A minibinder against a GAF domain-containing protein

The target was a GAF domain-containing protein from Sorangium cellulosum. Its site comprised a helical surface, on which acidic side chains lay beside hydrophobic ones, and an N-terminal loop rich in proline and arginine.

Target sequence: MIPAPAPSQPPRRRSSFPPRNGRLSGDDLIAELFEACSDLHFLHDTLAGADFILALTLDKIPCALGLVSLFDINRREFVVVRQYGGKSALLARLSERAPLALAAMRSRRAVVVPDASRDERVMDDRWKAIGVELRSVICAPVELAGRYLGLLEIGNPLDGKPFSESDGNALTYIGQQFAEFVGARGVVLDPGLVTAGAKKAAR

The binder had 82 residues and faced the site mainly with its β-strands.

Starting sequence: MFDLRRFMRDNGIEILQALRNTFGGQTLVLLRMVARSGTRYRLVYNVNSQEARLRVGDDLFYFPYPREDFDEIIKDEEVVDQ

Modelled complex:
């Protein structure tokens, strides 16, 4: 048997992971997200997928608030189906014409609001119900070829700084992966399933 | 340069799934792989920067890898666009 040459072993790490509570950036973050999102497509339940992408988002972009919404095509409203942080806003609705959501859908990219106190687009009843002062927010579209499927929104980075454009790019990516997933499996808006599943996932 | 082909051959590594995604002008390819031992590997290759990142468990390794050599790794694989 010919022994494996020394180069057959994986090379040593180039660098360690970022500091705790620090943010990944650039190519490292996108590569991590691509690898992690590949696990999404083994799930068959749309709401389990929403749990997955919310958990992934909070792990990779540490922040205090998160909302996953799905689109009710008949009413043309986004409906909160998964949430992290604050008081419950589950099943709260947002018009497709809400300014921040509309901006996200038009650009097909996440809209980064570094300073929520200086941006009128962030005022809506869902965030009021949550009851936490919104300092910085990202609103990412969940859309497939212009078809509205949902929204992915996060608030207040844990490091106390504003969200960056890199955070926005990451959330755009996650939103795109979730859109492919939802598009293949369908939107789930049953209030009983949303409420029951959200309580189990939060535990 | 890390010899990925030899590493895969020596460990009986087979590709279970190949996915491609383009984002922000960069193209990434993910390989899900399993060694003869049952050990699972995930490799993410950036076609533009020609850098591979190989994950096994909690360990993450980076190495440059020429595009032509990577194309040979996946030549017989059905690469699914995401």
């Amino acid at each position: 048997m010919i022994p494996a040459p020394a180069p057959s072993q994986p090379p040593r790490r180039r660098s360690s992971f970022p500091p705790r509570n620090g943010r990944l950036s650039g190519d490292d973050l996108i590569a991590e997200l691509f690898e992690a999102c590949s696990d999404l497509h083994f799930l068959h339940d749309t709401l389990a997928g929403a749990d997955f992408i919310l958990a992934l988002t909070l792990d990779k972009i540490p922040c205090a608030l998160g909302l996953v919404s799905l689109f009710d095509i008949n009413r043309r409203e986004f409906v909160v189906v998964r949430q992290y942080g604050g008081k419950s806003a589950l099943l709260a609705r947002l018009s497709e014409r809400a300014p921040l959501a509309l901006a996200a859908m038009r650009s097909r990219r996440a809209v980064v609001v570094p300073d929520a106190s200086r941006d009128e687009r962030v005022m809506d009843d869902r965030w009021k119900a949550i009851g936490v002062e919104l300092r910085s927010v990202i609103c990412a579209p969940v859309e497939l070829a212009g078809r509205y499927l949902g929204l992915l929104e996060i608030g207040n980075p844990l490091d106390g700084k504003p969200f960056s454009e890199s955070d926005g790019n990451a959330l755009t990516y996650i939103g795109q992966q979730f859109a492919e997933f939802v598009g293949a499996r369908g939107v789930v808006l049953d209030p009983g399933l949303v409420t029951a599943g959200a309580k189990k996932a939060a535990r | 340069m890390f010899d990925l082909r030899r590493f895969m051959r020596d460990n009986g590594i087979e590709i279970l799934q190949a996915l491609r995604n383009t984002f922000g002008g960069q193209t990434l390819v993910l390989l899900r792989m399993v060694a003869r031992s049952g050990t699972r590997y995930r490799l993410v290759y950036n076609v533009n920067s020609q850098e591979a990142r190989l994950r096994v468990g909690d360990d993450l390794f980076y190495f440059p890898y020429p595009r032509e050599d990577f194309d040979e790794i996946i030549k017989d694989e059905e690469v699914v666009d995401q």

All structures and binding outcomes described here were computed, and none was measured. Each mutant was compared with the reference, the best design up to that point, initially the starting sequence. Mutations always refer to the binder.

The first mutant combined V44S and R55K. V44, on strand 3, grazed target A31, F34 and E35, while R55, on strand 4, formed salt bridges with target E32 and E35. Predicted binding was greatly diminished, and no reliable complex emerged. Lysine may have bridged two carboxylates less well than arginine, but the serine could equally have been responsible.

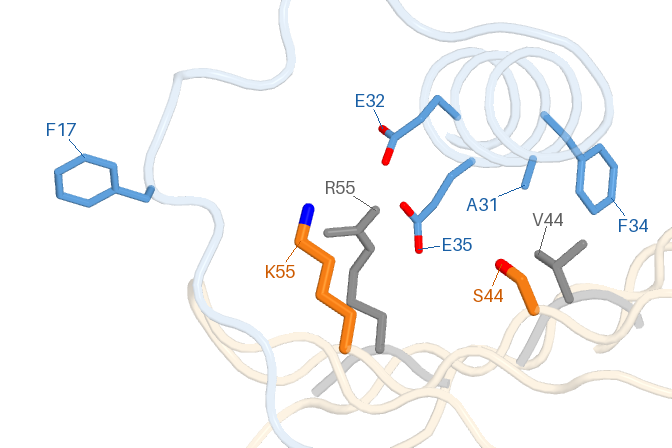
V44S and R55K are shown near target A31, E32, F34 and E35, with old side chains gray, new ones orange and target residues blue. Dashes in these pictures mark polar contacts in a single prediction; only those that persist from model to model count as bonds in the text.

F61Y added a hydroxyl to a strand 5 ring that lay along target P10, P11, R12 and R13. The mutant was expected to bind about as tightly as the reference. Tyrosine kept only the contact with R13, suggesting some latitude in how this ring met the loop.

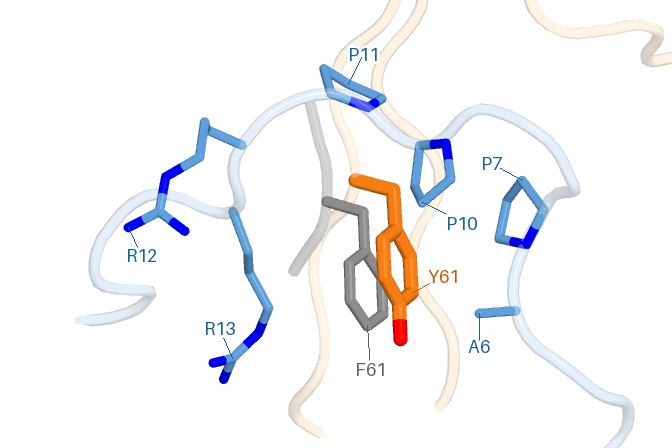
F61Y is shown with target P10, P11, R12 and R13.

F63M replaced another strand 5 ring, which rested against target P11. Modelled binding was preserved. Methionine only brushed target R13, so the contact between ring and proline was apparently dispensable.

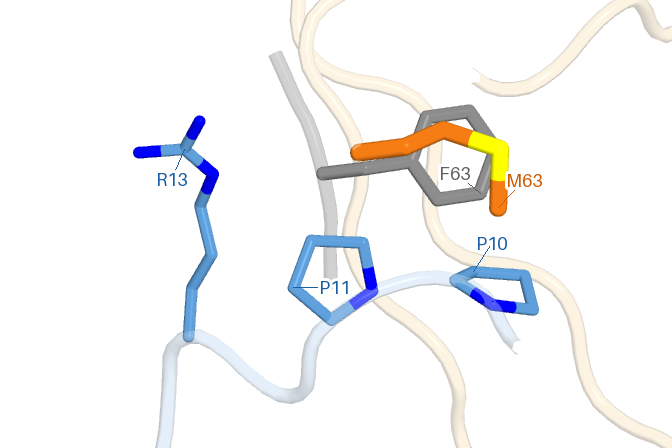
F63M is shown with target P10, P11 and R13.

E51I and R55Y removed two charges from strand 4, where E51 had paired with target R14, and R55 with target E32 and E35. The predicted outcome was a large loss of binding. The binder could not be placed with confidence, plausibly because neither new side chain could form a salt bridge.

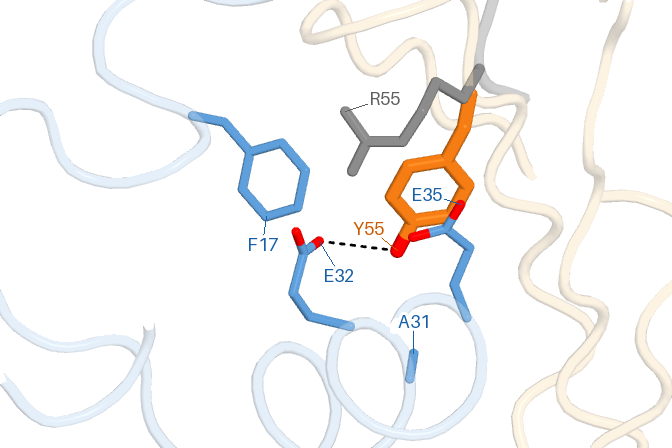
R55Y is shown with target F17, A31, E32 and E35.

Y62N shortened a strand 5 residue that lay against target R14. Predicted binding was essentially unaffected. Asparagine still reached R14, suggesting that the ring was unnecessary. Elsewhere, binder V44 met target E35, and binder R53 exchanged its salt bridge with target E35 for one with D28.

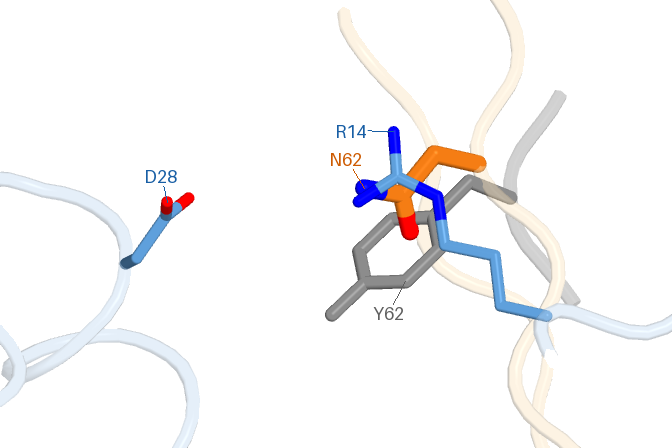
Y62N is shown with target R14 and D28.

F2L was combined with L60Y. F2, in the binder's N-terminal loop, had covered target Q9, P10 and P11, and L60, on strand 5, had touched target F17. This mutant was expected to bind far less tightly, and its position on the target was uncertain. Lost ring stacking on the prolines, crowding by the tyrosine or both may have contributed.

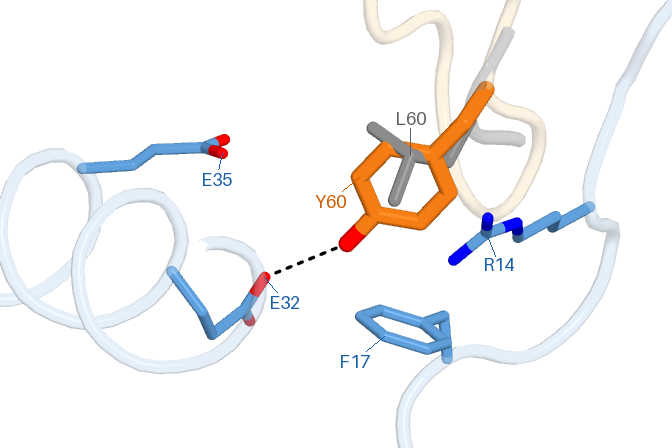
L60Y is shown with target R14, F17, E32 and E35.

V29I enlarged a strand 2 residue in marginal contact with target F34. Computed binding was preserved. Isoleucine likewise only skimmed F34, so the extra carbon probably buried little surface. Binder R42 gained a salt bridge with target E35, while binder Y62 lost its contact with target R14.

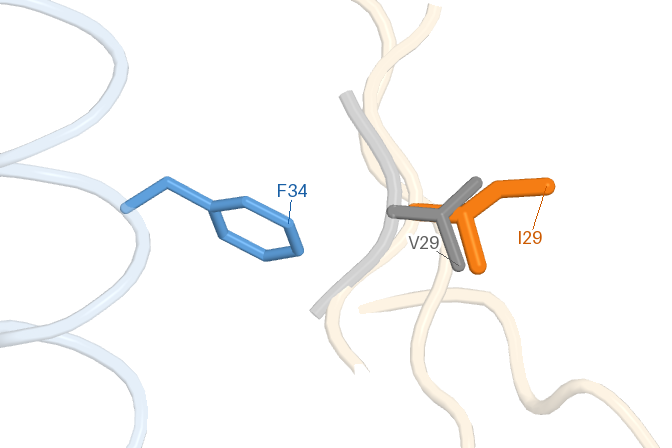
V29I is shown with target F34.

L60S changed only the leucine that rested on target F17. The modelled outcome was a large loss of binding. Serine made just a glancing contact with target R13, which suggested that the hydrophobic bulk of leucine had helped to seat the binder against the target's loop.

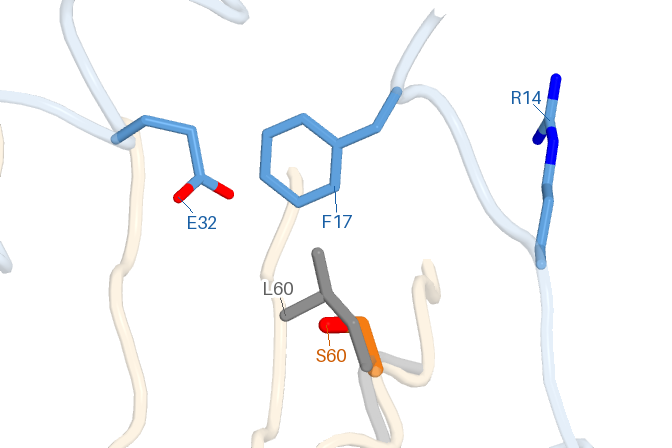
L60S is shown with target R14, F17 and E32.

R6I altered a residue of the binder's first helix that had no persistent contact with the target. Predicted binding was little affected. Isoleucine found no partner either, consistent with a position outside the interface.

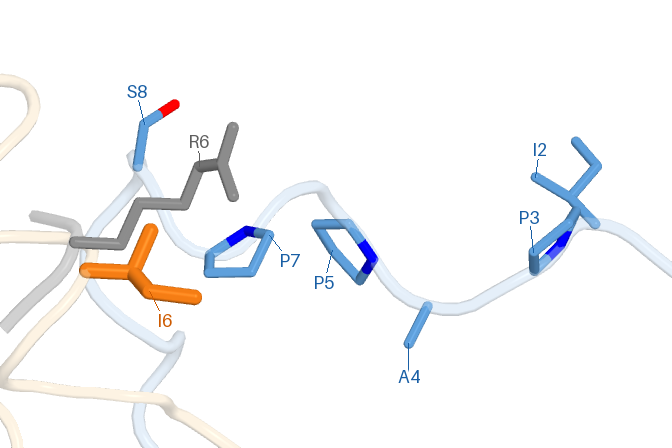
R6I is shown with target residues including P5, P7 and S8.

N21D and R55E introduced two carboxylates. N21, on strand 1, had lain against target F34 and Y173, and R55 had bridged target E32 and E35. The binder was expected to bind much less tightly, and no dependable arrangement was found. Burying aspartate against aromatic rings and setting glutamate among acids could each have been costly.

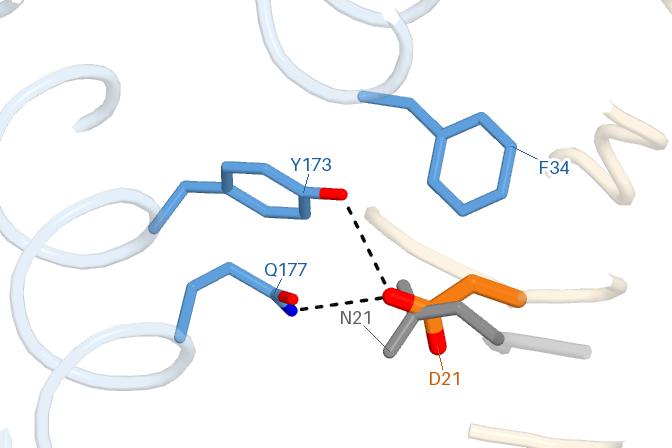
N21D is shown with target F34, Y173 and Q177.

L28W and L60E replaced two leucines, the first on strand 2 against target I30 and F34, the second against target F17. Predicted binding was impaired. Tryptophan spread over target D27, I30, A31 and F34, binder R53 lost its packing against A31, and the new glutamate lay near target E32. Repulsion and the missing L60 may have outweighed any benefit from the larger ring, whose separate effect was unknown.

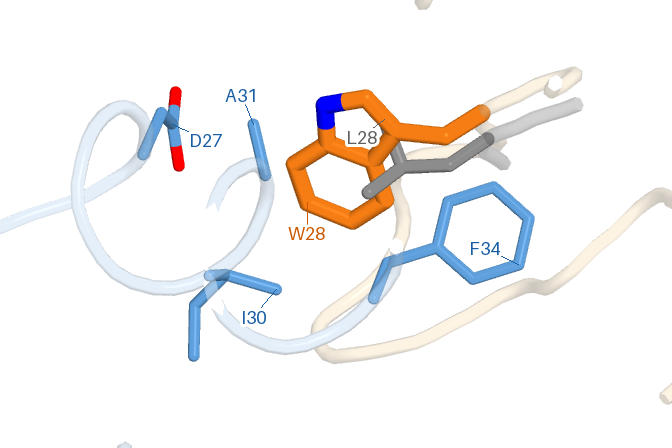
L28W is shown with target D27, I30, A31 and F34.

L60A trimmed the leucine beside target F17 to a methyl group. The computed outcome was a large loss of binding, with no well-defined complex. Since alanine fared as poorly as serine, nonpolar character alone seemed insufficient, and the size and shape of leucine probably mattered.

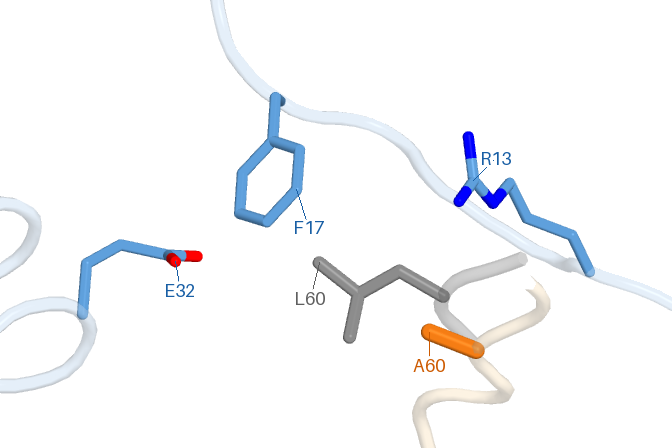
L60A is shown with target R13, F17 and E32.

F23I and F61V exchanged two rings for branched side chains. F23, on strand 1, had contacted target I30, N169, T172, Y173 and Q176, and F61 had followed target P10 to R13. Predicted binding was diminished. Isoleucine reached target I30, F34 and Y173, and valine target I2 and P11, while binder L19, N21 and L30 each lost some packing. The smaller residues probably loosened the fit, though their shares could not be separated.

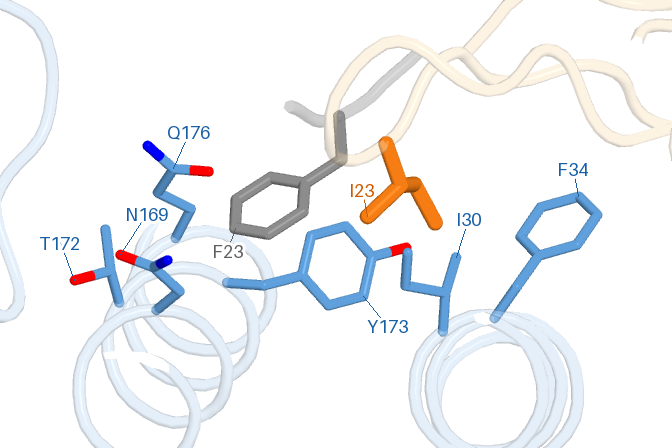
F23I is shown with target I30, F34, N169, T172, Y173 and Q176.

G24M was paired with Y62V. G24, in a loop, had no lasting target contact, whereas Y62 lay against target R14. This mutant was expected to bind more tightly and became the reference. Methionine reached target N169, and valine retained R14. Binder V44 and R53 changed contacts as they had with Y62N, and binder L19 left target F34. Because Y62N had been neutral, the added methionine surface was a plausible cause, but neither mutation was tested alone.

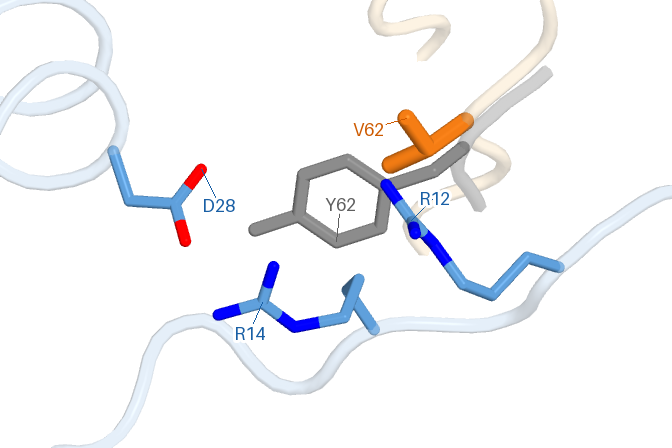
Y62V is shown with target R12, R14 and D28.

S37N and D59A were made on this background. S37 occupied a loop with no steady target partner, and D59, on strand 5, now only grazed target R13, its salt-bridge partner in the starting design. Modelled binding was preserved. Asparagine gained no contact and alanine still grazed R13, suggesting that the charge pair contributed little.

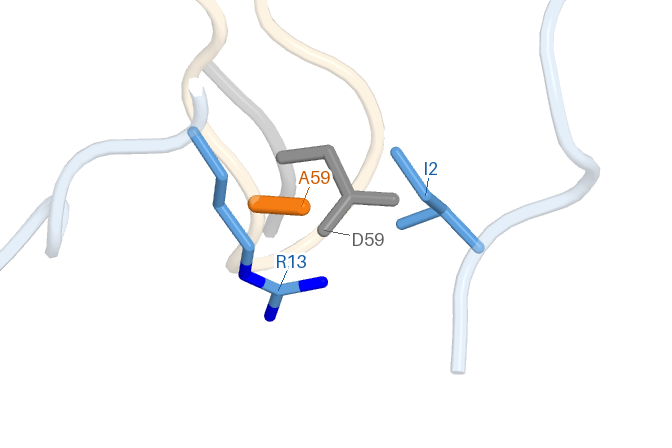
D59A is shown with target I2 and R13.

R32K altered a strand 2 arginine that hydrogen-bonded to target S38, paired with D39 and leaned on F42. The predicted outcome was a gain in binding, and the mutation was carried forward. Lysine kept both polar interactions but gave up F42, while binder V44 and Q82 lost packing against target E35 and H41, respectively. These contacts did not explain the gain.

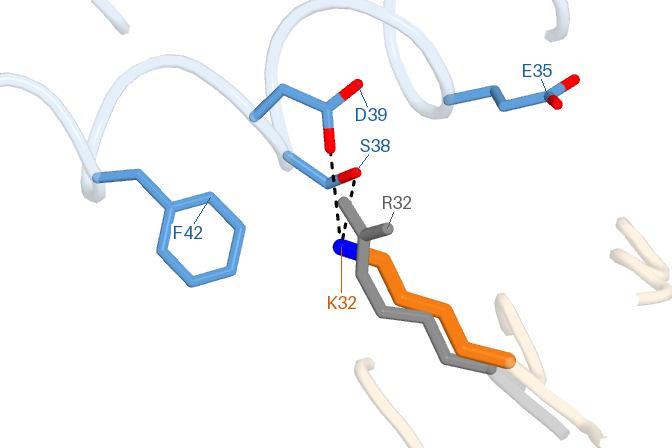
R32K is shown with target E35, S38, D39 and F42.

Q26L replaced a strand 2 glutamine that scarcely reached target D27. Predicted binding was enhanced, and this mutant became the reference. Leucine settled against target D27 and I30. Binder N21 gained a hydrogen bond to target Y173, and binder L28 took over from R53 in touching target A31. The leucine probably extended the hydrophobic cover over I30.

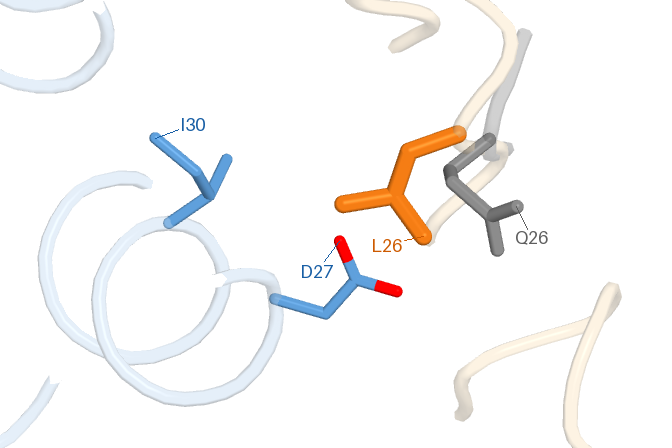
Q26L is shown with target D27 and I30.

R6N placed an amide in the binder's first helix, where arginine still lacked a stable target contact. The mutant was expected to bind about as tightly as the reference, which was retained. Asparagine made no steady contact, and this position again seemed indifferent to its side chain.

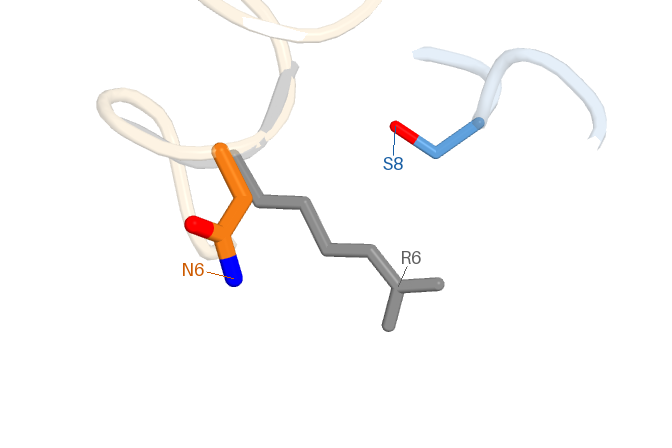
R6N is shown with target S8.

The best design carried G24M, Q26L, R32K and Y62V. Its interface was modelled with confidence, and its predicted binding was far better than that of the starting design.

Final sequence: MFDLRRFMRDNGIEILQALRNTFMGLTLVLLKMVARSGTRYRLVYNVNSQEARLRVGDDLFVFPYPREDFDEIIKDEEVVDQ

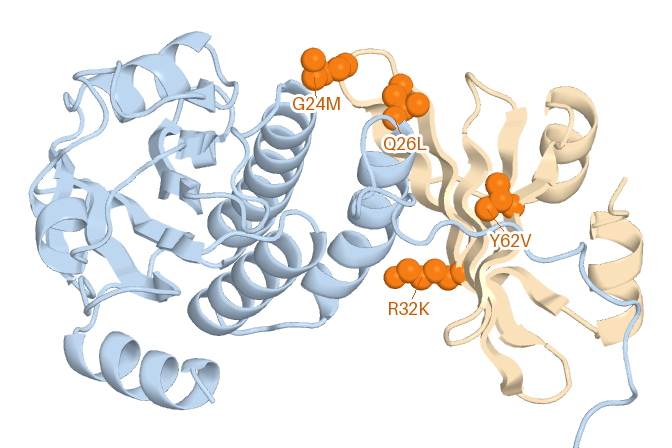
The final complex is shown with the target pale blue, the binder pale orange and the side chains that differ from the start as orange spheres.

For this target, the predictions favored a hydrophobic sheet face over target I30, A31, F34 and Y173. Binder F23 and the leucines at 19, 26, 28 and 30 supplied it, with neutral N21 hydrogen-bonding to Y173 and M24 reaching target N169. Among these, only leucine 26 had its benefit shown by a single mutation. Beside this patch, the favored design met target D28, E32, E35 and D39 with positive charge: lysine in preference to arginine at binder position 32, and arginines at 42, 53 and 55. Every mutant lacking R55 fared far worse, although each also carried a second mutation.

Along the target's N-terminal loop, the predictions favored keeping binder L60, even though its contact with target F17 was not evident in the final model. Binder F2, F7, F61 and F63 covered the prolines, with tyrosine tolerated at 61 and methionine at 63, and positions 6, 29, 37, 59 and 62 accepted the substitutions tried. The clearest thing to avoid was a small residue at binder position 60. Paired mutations argued, less directly, against acidic residues facing the target's acidic helix and against shrinking the rings at binder positions 2, 23 and 61.